# Swapping residues in an antibody against an ArnR1-like protein

The target is an ArnR1-like winged helix-turn-helix domain-containing protein from unclassified Nitrososphaerota.

Target sequence, whose residues are written without a prefix: MLNNRRGKLEIFFDILNAISHESLENGVARPTRVHNRSKLSYDKMQSNLNELEKLHMISKSSLSITKKGRGFLADYNKIKDLQAKIERVYFSR

Starting antibody Fv, with heavy (H:) and light (L:) chains each numbered sequentially: VH: EVQLQESGPSLVKPSQTLSLTCSVTGDSVTSRSRNWIRKFPGNKLEYMGYISANGDTYYNPSLKSRISITRDTSKNQYYLQLNSVTTEDTATYYCARNYKEVQFAYWGQGTTLTVSS VL: DVLMTQTPLSLPVSLGDQASISCRSSQSLLHFGGIIFLEWYLQKPGQSPKLLIYKVSNRFSGVPDRFSGSGSGTDFTLKISRVEAEDLGVYYCFQDQLESPTFGAGTKLELK

In silico complex, binder last:
Amino acid sequence: MLNNRRGKLEIFFDILNAISHESLENGVARPTRVHNRSKLSYDKMQSNLNELEKLHMISKSSLSITKKGRGFLADYNKIKDLQAKIERVYFSR
Amino acid sequence: EVQLQESGPSLVKPSQTLSLTCSVTGDSVTSRSRNWIRKFPGNKLEYMGYISANGDTYYNPSLKSRISITRDTSKNQYYLQLNSVTTEDTATYYCARNYKEVQFAYWGQGTTLTVSS
Amino acid sequence: DVLMTQTPLSLPVSLGDQASISCRSSQSLLHFGGIIFLEWYLQKPGQSPKLLIYKVSNRFSGVPDRFSGSGSGTDFTLKISRVEAEDLGVYYCFQDQLESPTFGAGTKLELK
């Protein structure tokens, strides 16, 4: 058993980050490339994309991130930075 | 302008490791994803995998742990390694690069590799 | 994996004929949105494959307008309005939409 299961917010972050990265690198986010970066099964990828579209964080028609999706990425990165700081300051030796 | 050229051995024995080089000119090997494709006898094409601009890799599950794609930015080259080859790995091997919305806009000339005892 | 079935596998023609090549996917390519990453390649004897069509219907730079692509869902078609000698070779469809990217088995366009 290699992987711990990710929480919903982390999965959303990984998908949105993959879409953003592929769009920057290649000018377009290809579904196969986003799926590869997401580390999800095909079915889980589809269900999460549907949910992200319902939340207005992506456009499925172009597989692109919206302003709201970019806001989610920015906020989640702040959470990750705070978590890293807590681990560095309070848990390190 | 952009050119890709495959090089490596033309013959490998079964159970050995196949190693091929793609030399890139007119472009930086880190500017785009770099792909490997092979064509079997009988004209079937197989997508093998890529190395992305940031160094992440994707490998076709049919090749699983046998395949490795790496690069050397100082030489402007990227590499294919395929372990434990069999006669079924006999093919013409191509390197390729994307352009915008096109996956394989630029191809190398191809190099034929035979796996034979 | 997505199987791409091309028909016919061999297409004998006379120069000037219209040619039509079919590519059918085992699953709909209308996943994840409206853009369909389906491409057509031609490999002439002794050459590497060359891109003709991307995103179902867009001709790549330098490709003559006698080539056209169409389709959606599971069914895709490449048409050549008037076959010229330079069009002979093996045509491949390719999908980069689902799971592992896959090629069709090829259609050899050849003279009668």

All structures and effects on binding here are a prediction model's plausible guesses, not measurements.

## Round 1

What comes of swapping N to D at position H:54 and L to R at position L:98? H:N54 rests against the target's H21, and L:L98 against its Y42.

The pair brings a predicted gain and becomes the running best. H:D54 keeps H21 and takes over a salt bridge to R37 from H:D56, while L:R98 adds a hydrogen bond to Y42. These links may outweigh placing H:D54 near the like-charged E25.

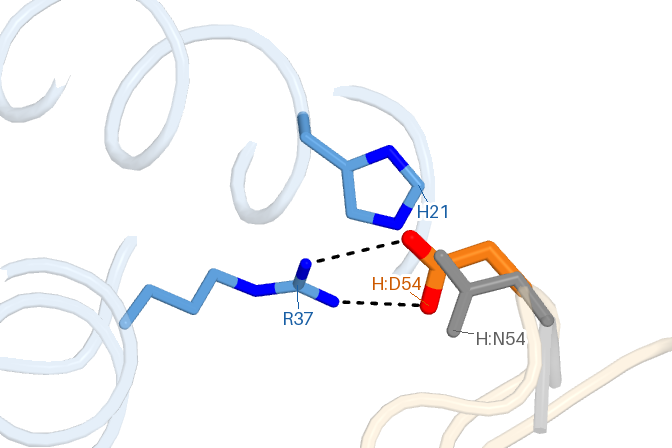
N to D at H:54 beside H21 and R37, with the old side chain gray, the new one orange and target residues blue. The close-ups each come from a single predicted structure, whose polar contacts are dashed; the discussion ignores those that don't recur across predictions.

## Round 2

H:Y58 lies against N36, and H:N98 hydrogen-bonds to N26. How do Y to M at position H:58 and N to D at position H:98 fare?

The score is about level, so the running best stands. H:M58 still meets N36, and H:D98 forms a salt bridge with R33. Lost hydrogen bonds, including those from H:S33 to E25, may cancel any benefit.

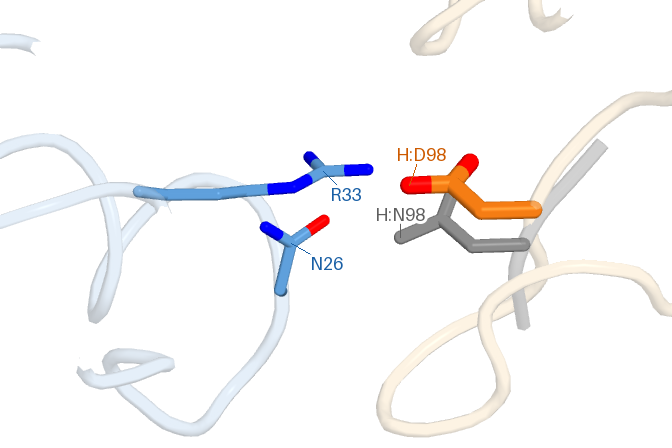
N to D at H:98, with target N26 and R33.

## Round 3

H:Y50 touches R33 and hydrogen-bonds to N36; L:D96 salt-bridges R30 and hydrogen-bonds to T32. What follows Y to F at position H:50 and D to Y at position L:96?

A large predicted loss follows. The antibody cannot be placed reliably, so there are no new contacts to interpret. Removing a hydroxyl and replacing a small acid with a bulky ring plausibly disrupts the polar pairings.

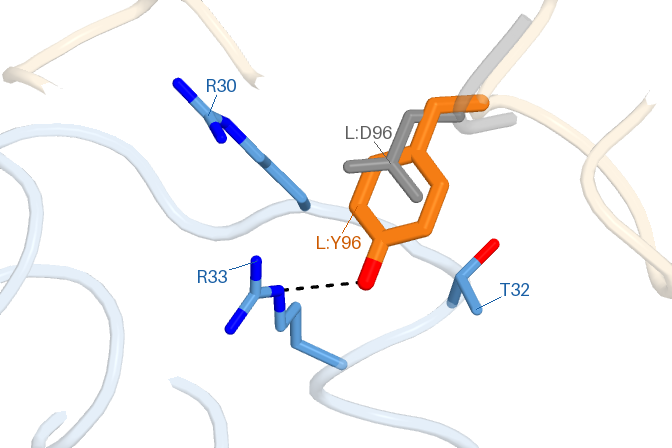
D to Y at L:96, with target R30, T32 and R33.

## Round 4

What about S to R at position H:52 with E to R at position L:99? The serine hydrogen-bonds to R37, and the glutamate grazes T32.

This design is far inferior by the score. L:R99 reaches Y42, and H:R52 salt-bridges E22 but presses against the positive R37. Repulsion there, along with two lost hydrogen bonds to N36, may contribute.

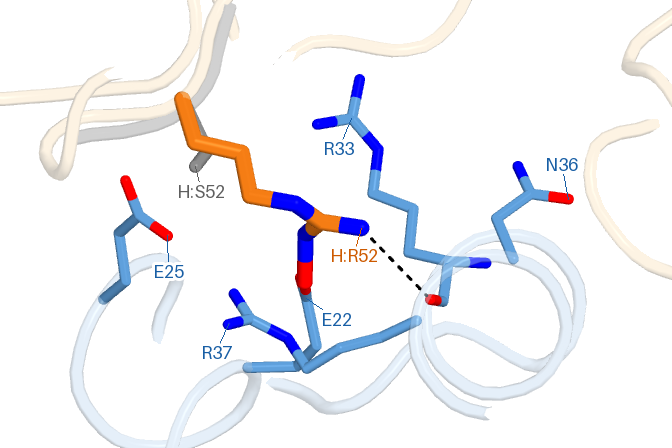
S to R at H:52, with target E22, E25, R33, N36 and R37.

## Round 5

H:D54 contacts H21 and pairs with R37, whereas H:K100 only brushes N26 and V28. What happens with D to G at position H:54 and K to R at position H:100?

The result is a predicted loss. H:R100 stays peripheral, and H:G54 has no stable contact. H:D56 recovers its bridge to R37, but neighboring hydrogen bonds to N36 and R37 disappear, suggesting a less well organized loop.

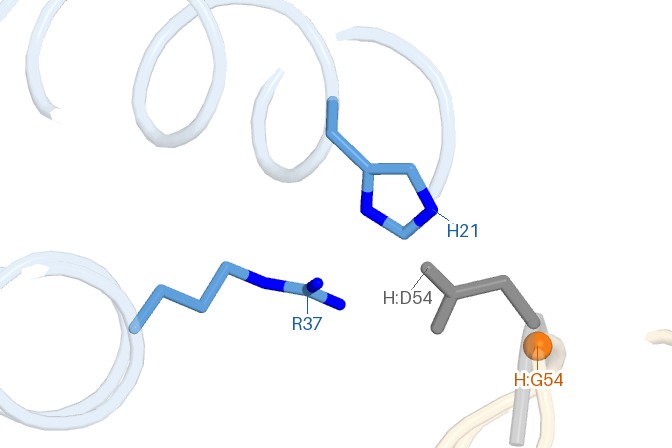
D to G at H:54, with target H21 and R37.

## Round 6

How does the design respond to S to H at position H:52 and R to K at position L:98? The old residues hydrogen-bond to R37 and Y42, respectively.

By the score, it is inferior. H:H52 bonds to E22 and E25 instead, while H:A53 loses E25 and H:D54 loses its packing against H21. L:K98 only skims T32 and Y42. The histidine may displace its neighbors, and lysine may substitute poorly for arginine's flat tip.

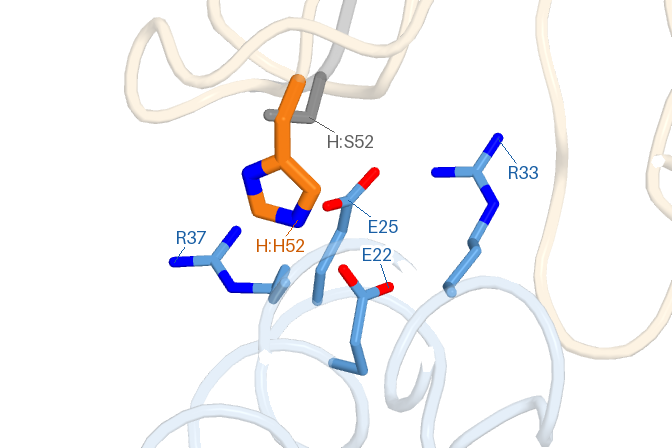
S to H at H:52, with target E22, E25, R33 and R37.

## Round 7

H:E101 touches V28 and has a backbone hydrogen bond with R30; L:F32 leans on L49. Where do E to Q at position H:101 and F to N at position L:32 lead?

Predicted binding hardly moves, and neither swap is kept. H:Q101 preserves both contacts, which apparently need no charge. L:N32 gives up L49 and merely grazes S61; the contacts do not explain why that is tolerated.

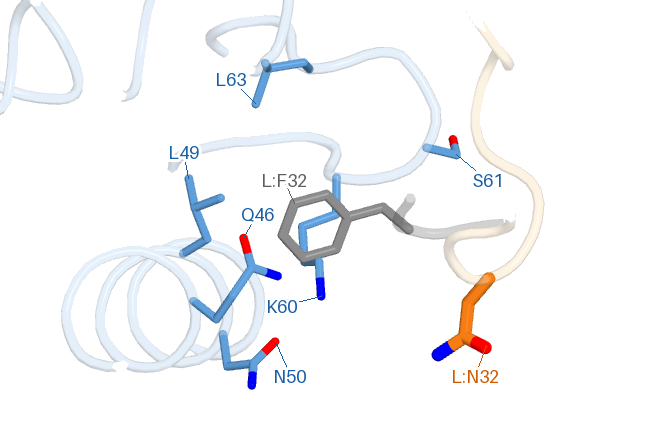
F to N at L:32, with target residues including Q46, L49 and S61.

## Round 8

What is the effect of S to V at position H:52 and A to W at position H:53? H:S52 bonds to R37, while H:A53 holds E25 through packing and a backbone hydrogen bond.

Together they give a predicted loss. H:V52 only brushes R33 and R37, and H:W53 lies against H21 instead of E25. Valine lacks the hydroxyl and tryptophan may be too bulky, costs that new H:D56 salt bridges to R37 and K39 apparently cannot cover.

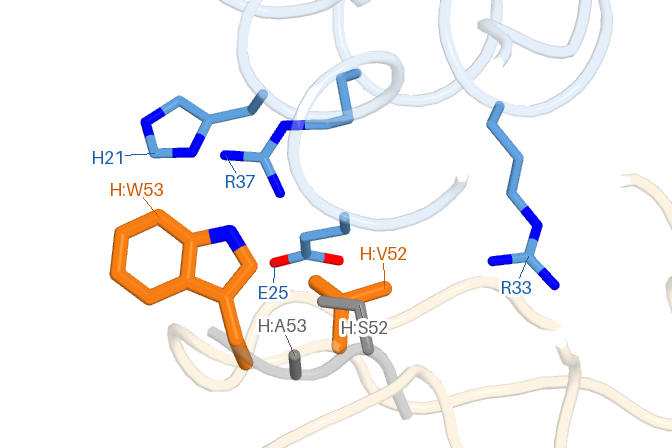
A to W at H:53 and S to V at H:52, with target H21, E25, R33 and R37.

## Round 9

H:Y58 sits against N36, and L:E39 salt-bridges R30. What do Y to H at position H:58 and E to T at position L:39 do?

They leave the design inferior by the score. H:H58 adds a hydrogen bond to N36, but H:D56 and H:T57 lose theirs, and L:T39 makes no lasting contact. Depriving R30 of an acidic partner is one likely cost.

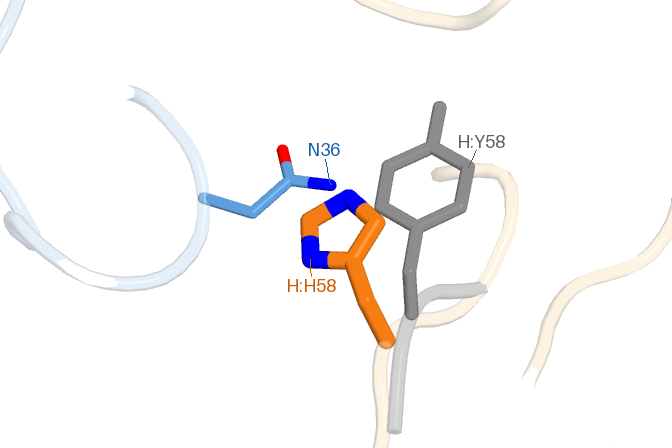
Y to H at H:58, with target N36.

## Round 10

How does N to Q at position H:35 combine with S to R at position H:52? H:N35 scarcely reaches R33, and H:S52 hydrogen-bonds to R37.

A loss is predicted. The longer H:Q35 gains a hydrogen bond to R33, but H:R52 again puts positive charge beside R37, and H:D54 and H:D56 shed contacts. Since the histidine and valine variants also fell short, the small size and hydroxyl of serine may both matter.

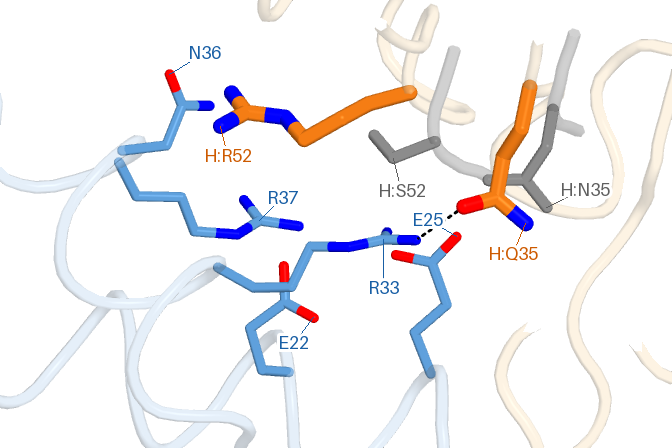
S to R at H:52 and N to Q at H:35, with target residues including R33 and R37.

## Round 11

L:E39 pairs with R30, while L:Q97 lightly touches P31 and T32. What results from E to F at position L:39 and Q to E at position L:97?

The variant is inferior to the running best by the score. L:F39 finds no consistent partner, and L:E97 remains at the margin. As in round 9, R30 loses a salt bridge, and an acid placed elsewhere seems unable to replace it.

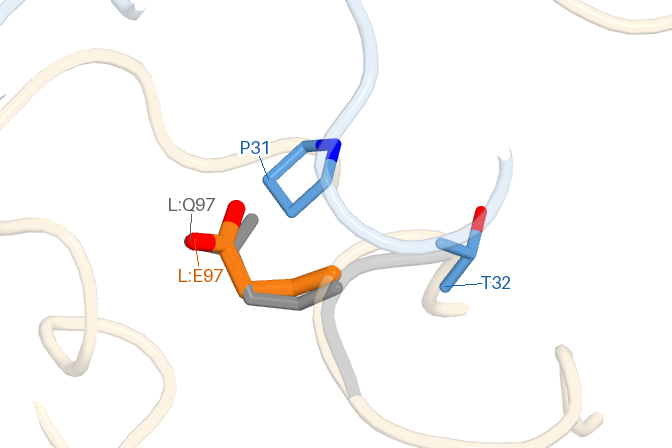
Q to E at L:97, with target P31 and T32.

## Round 12

What changes with H to Y at position L:31 and G to S at position L:33? In the running best, the histidine grazes Q46 and K60, and the glycine has no regular contact.

This is a predicted gain, and both swaps join the running best. L:Y31 settles against Y42, which L:R98 stops packing against, and L:S33 skims P31 and the K60 to L63 loop. L:G34 gains a backbone-to-backbone hydrogen bond with K60. Aromatic packing and closer loop pairing could both help.

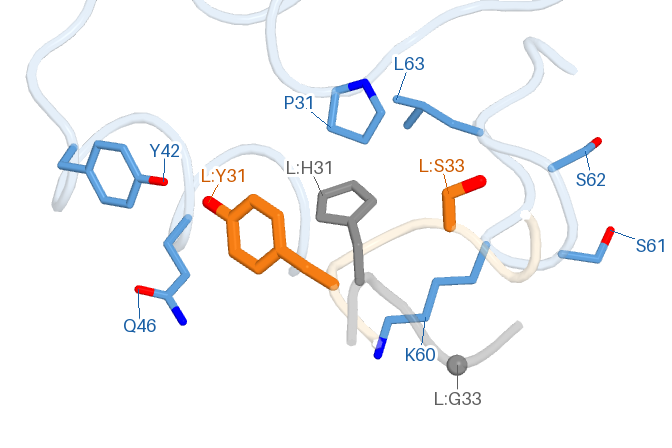
H to Y at L:31 and G to S at L:33, with target residues including P31, Y42 and K60.

## Round 13

H:Q103 lies against R30 and hydrogen-bonds to R33; L:F32 covers Q46 and L49. How do Q to F at position H:103 and F to S at position L:32 turn out?

The predicted loss is large. H:F103 touches both arginines but cannot supply glutamine's hydrogen bond. L:S32 only brushes K60, and L:G34 loses its bond to that residue. Giving up a polar link and nonpolar packing together probably explains the drop.

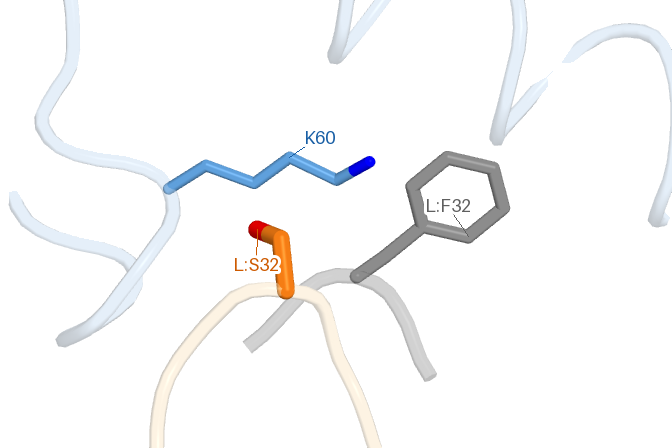
F to S at L:32 near target K60, with the old binder laid onto the new pose.

## Round 14

What do F to L at position L:32 and E to L at position L:99 bring? L:F32 contacts Q46 and L49, and L:E99 now rests on Y42.

The design is superior by the score and becomes the running best. L:L32 nestles among P31, M45, Q46 and L49. L:L99 meets T32, H35 and N36, with a backbone hydrogen bond to Y42, and L:S33 closes onto P31 and L63. The branched, nonpolar leucines seem to fit these surfaces, though their contributions cannot be separated.

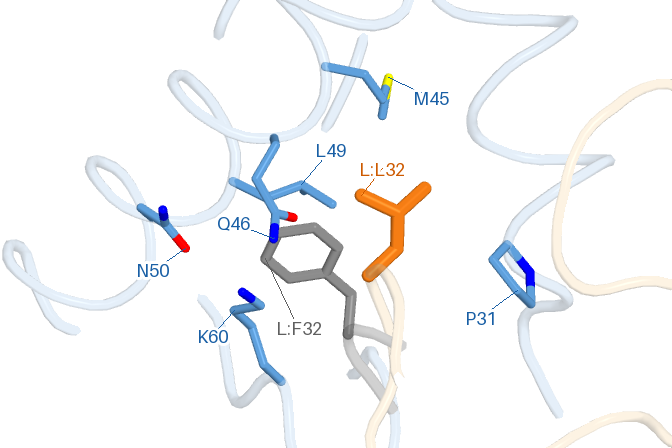
F to L at L:32, with target residues including P31, M45, Q46 and L49.

## Round 15

H:Q103 hydrogen-bonds to R33, and L:S33 sits against P31 and L63. What follows Q to F at position H:103 and S to R at position L:33?

By the score, the result is far inferior. H:F103 touches R30 without bonding to R33, L:R33 shifts to S61, and L:L32 loses M45 and Q46. Arginine may be too large here. Both designs carrying H:F103 fall sharply, which casts suspicion on it without isolating it.

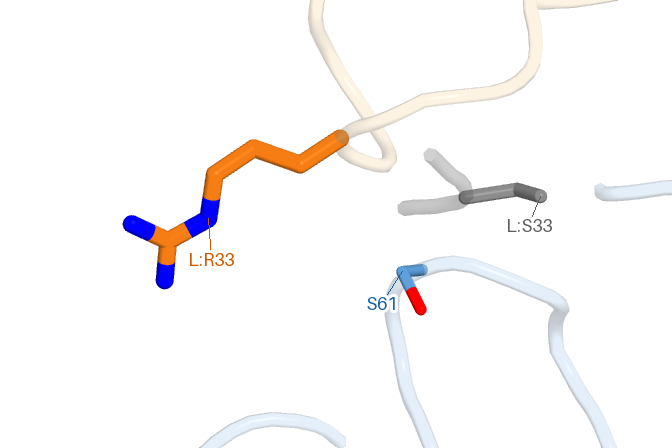
S to R at L:33 near target S61, with the old binder laid onto the new pose.

## Round 16

How do T to L at position H:57 and D to L at position L:96 fare? H:T57 bonds through its backbone to N36; L:D96 salt-bridges R30 and holds T32.

They produce a large predicted loss. H:L57 keeps the backbone bond, but L:L96 has only a backbone bond to T32, and H:E101 loses its bond to R30. As round 3 also suggests, the missing acid beside R30 is a likely cause.

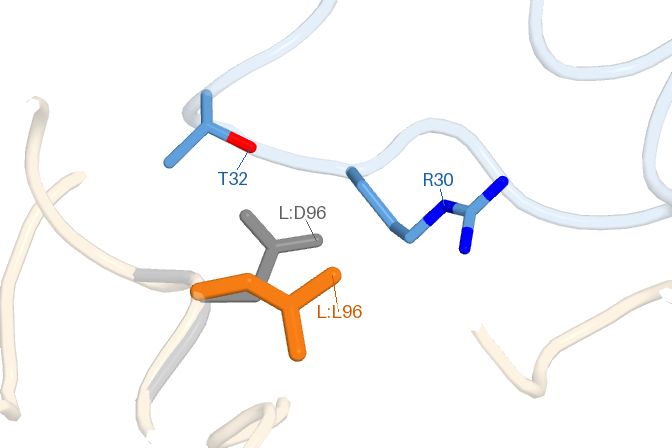
D to L at L:96, with target R30 and T32.

## Round 17

L:L32 contacts P31, M45, Q46 and L49, while L:L99 contacts T32, H35, N36 and Y42. What happens with L to F at position L:32 and L to S at position L:99?

This pair is far inferior by the score. L:F32 reaches the same four residues, whereas L:S99 only grazes T32. That points to lost packing at L:99, although neither swap is tested alone.

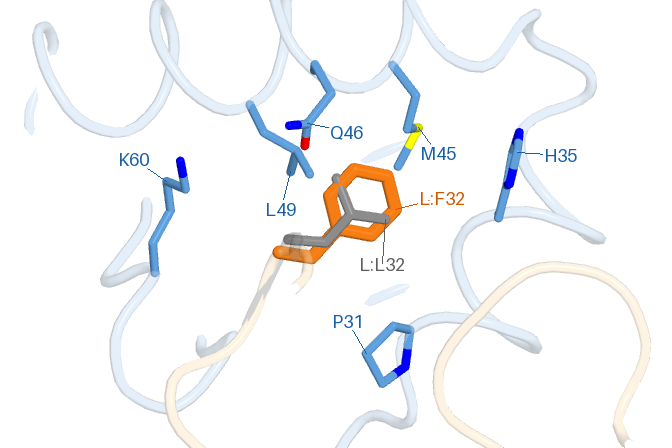
L to F at L:32, with target residues including P31, M45, Q46 and L49.

## Round 18

What comes of L to P at position L:32 and F to W at position L:37? The leucine touches P31, M45, Q46 and L49, and the phenylalanine spans V28, R30 and P31.

The prediction is essentially unchanged, so the running best stays. L:P32 trades Q46 for Y42, and L:W37 keeps all three partners. Both sites seem to accept another largely nonpolar shape.

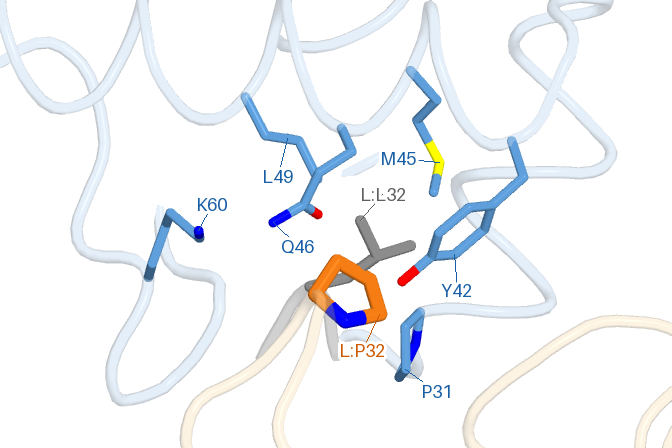
L to P at L:32, with target residues including P31, Y42, M45 and L49.

## The overall best and what the target wants

The overall best carries the swaps from rounds 1, 12 and 14, giving H:D54, L:Y31, L:L32, L:S33, L:R98 and L:L99. It is far superior to the start by the score, and its interface is predicted with confidence.

Final sequence: VH: EVQLQESGPSLVKPSQTLSLTCSVTGDSVTSRSRNWIRKFPGNKLEYMGYISADGDTYYNPSLKSRISITRDTSKNQYYLQLNSVTTEDTATYYCARNYKEVQFAYWGQGTTLTVSS VL: DVLMTQTPLSLPVSLGDQASISCRSSQSLLYLSGIIFLEWYLQKPGQSPKLLIYKVSNRFSGVPDRFSGSGSGTDFTLKISRVEAEDLGVYYCFQDQRLSPTFGAGTKLELK

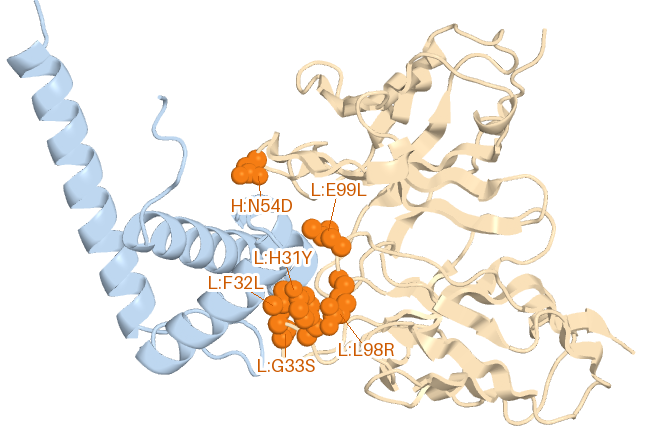
The whole final complex, with the target pale blue, the binder pale orange and side chains that differ from the start as orange spheres.

Because the swaps come in pairs, preferences at single positions are inferences. Around the target's arginines, the predictions favor well-placed acids and polar groups: L:E39 and L:D96 for R30, H:Q103 for R33, and H:D54 with the small H:S52 for R37.

They favor nonpolar packing from L:L99 against T32, H35 and N36, and from an aromatic at L:37 against V28, R30 and P31. Leucine suits L:32, facing M45 and L49, though that position tolerates some variety. L:Y31 with a small L:S33 is also favored, perhaps helping the neighboring backbone pair with K60 and S61.

The predictions argue against removing the acids beside R30, adding bulk or positive charge at H:52, placing large side chains at H:53 or L:33, using phenylalanine at H:103, or shrinking L:99 to serine. A new salt bridge or hydrogen bond tends to offer little when it costs the contacts around it.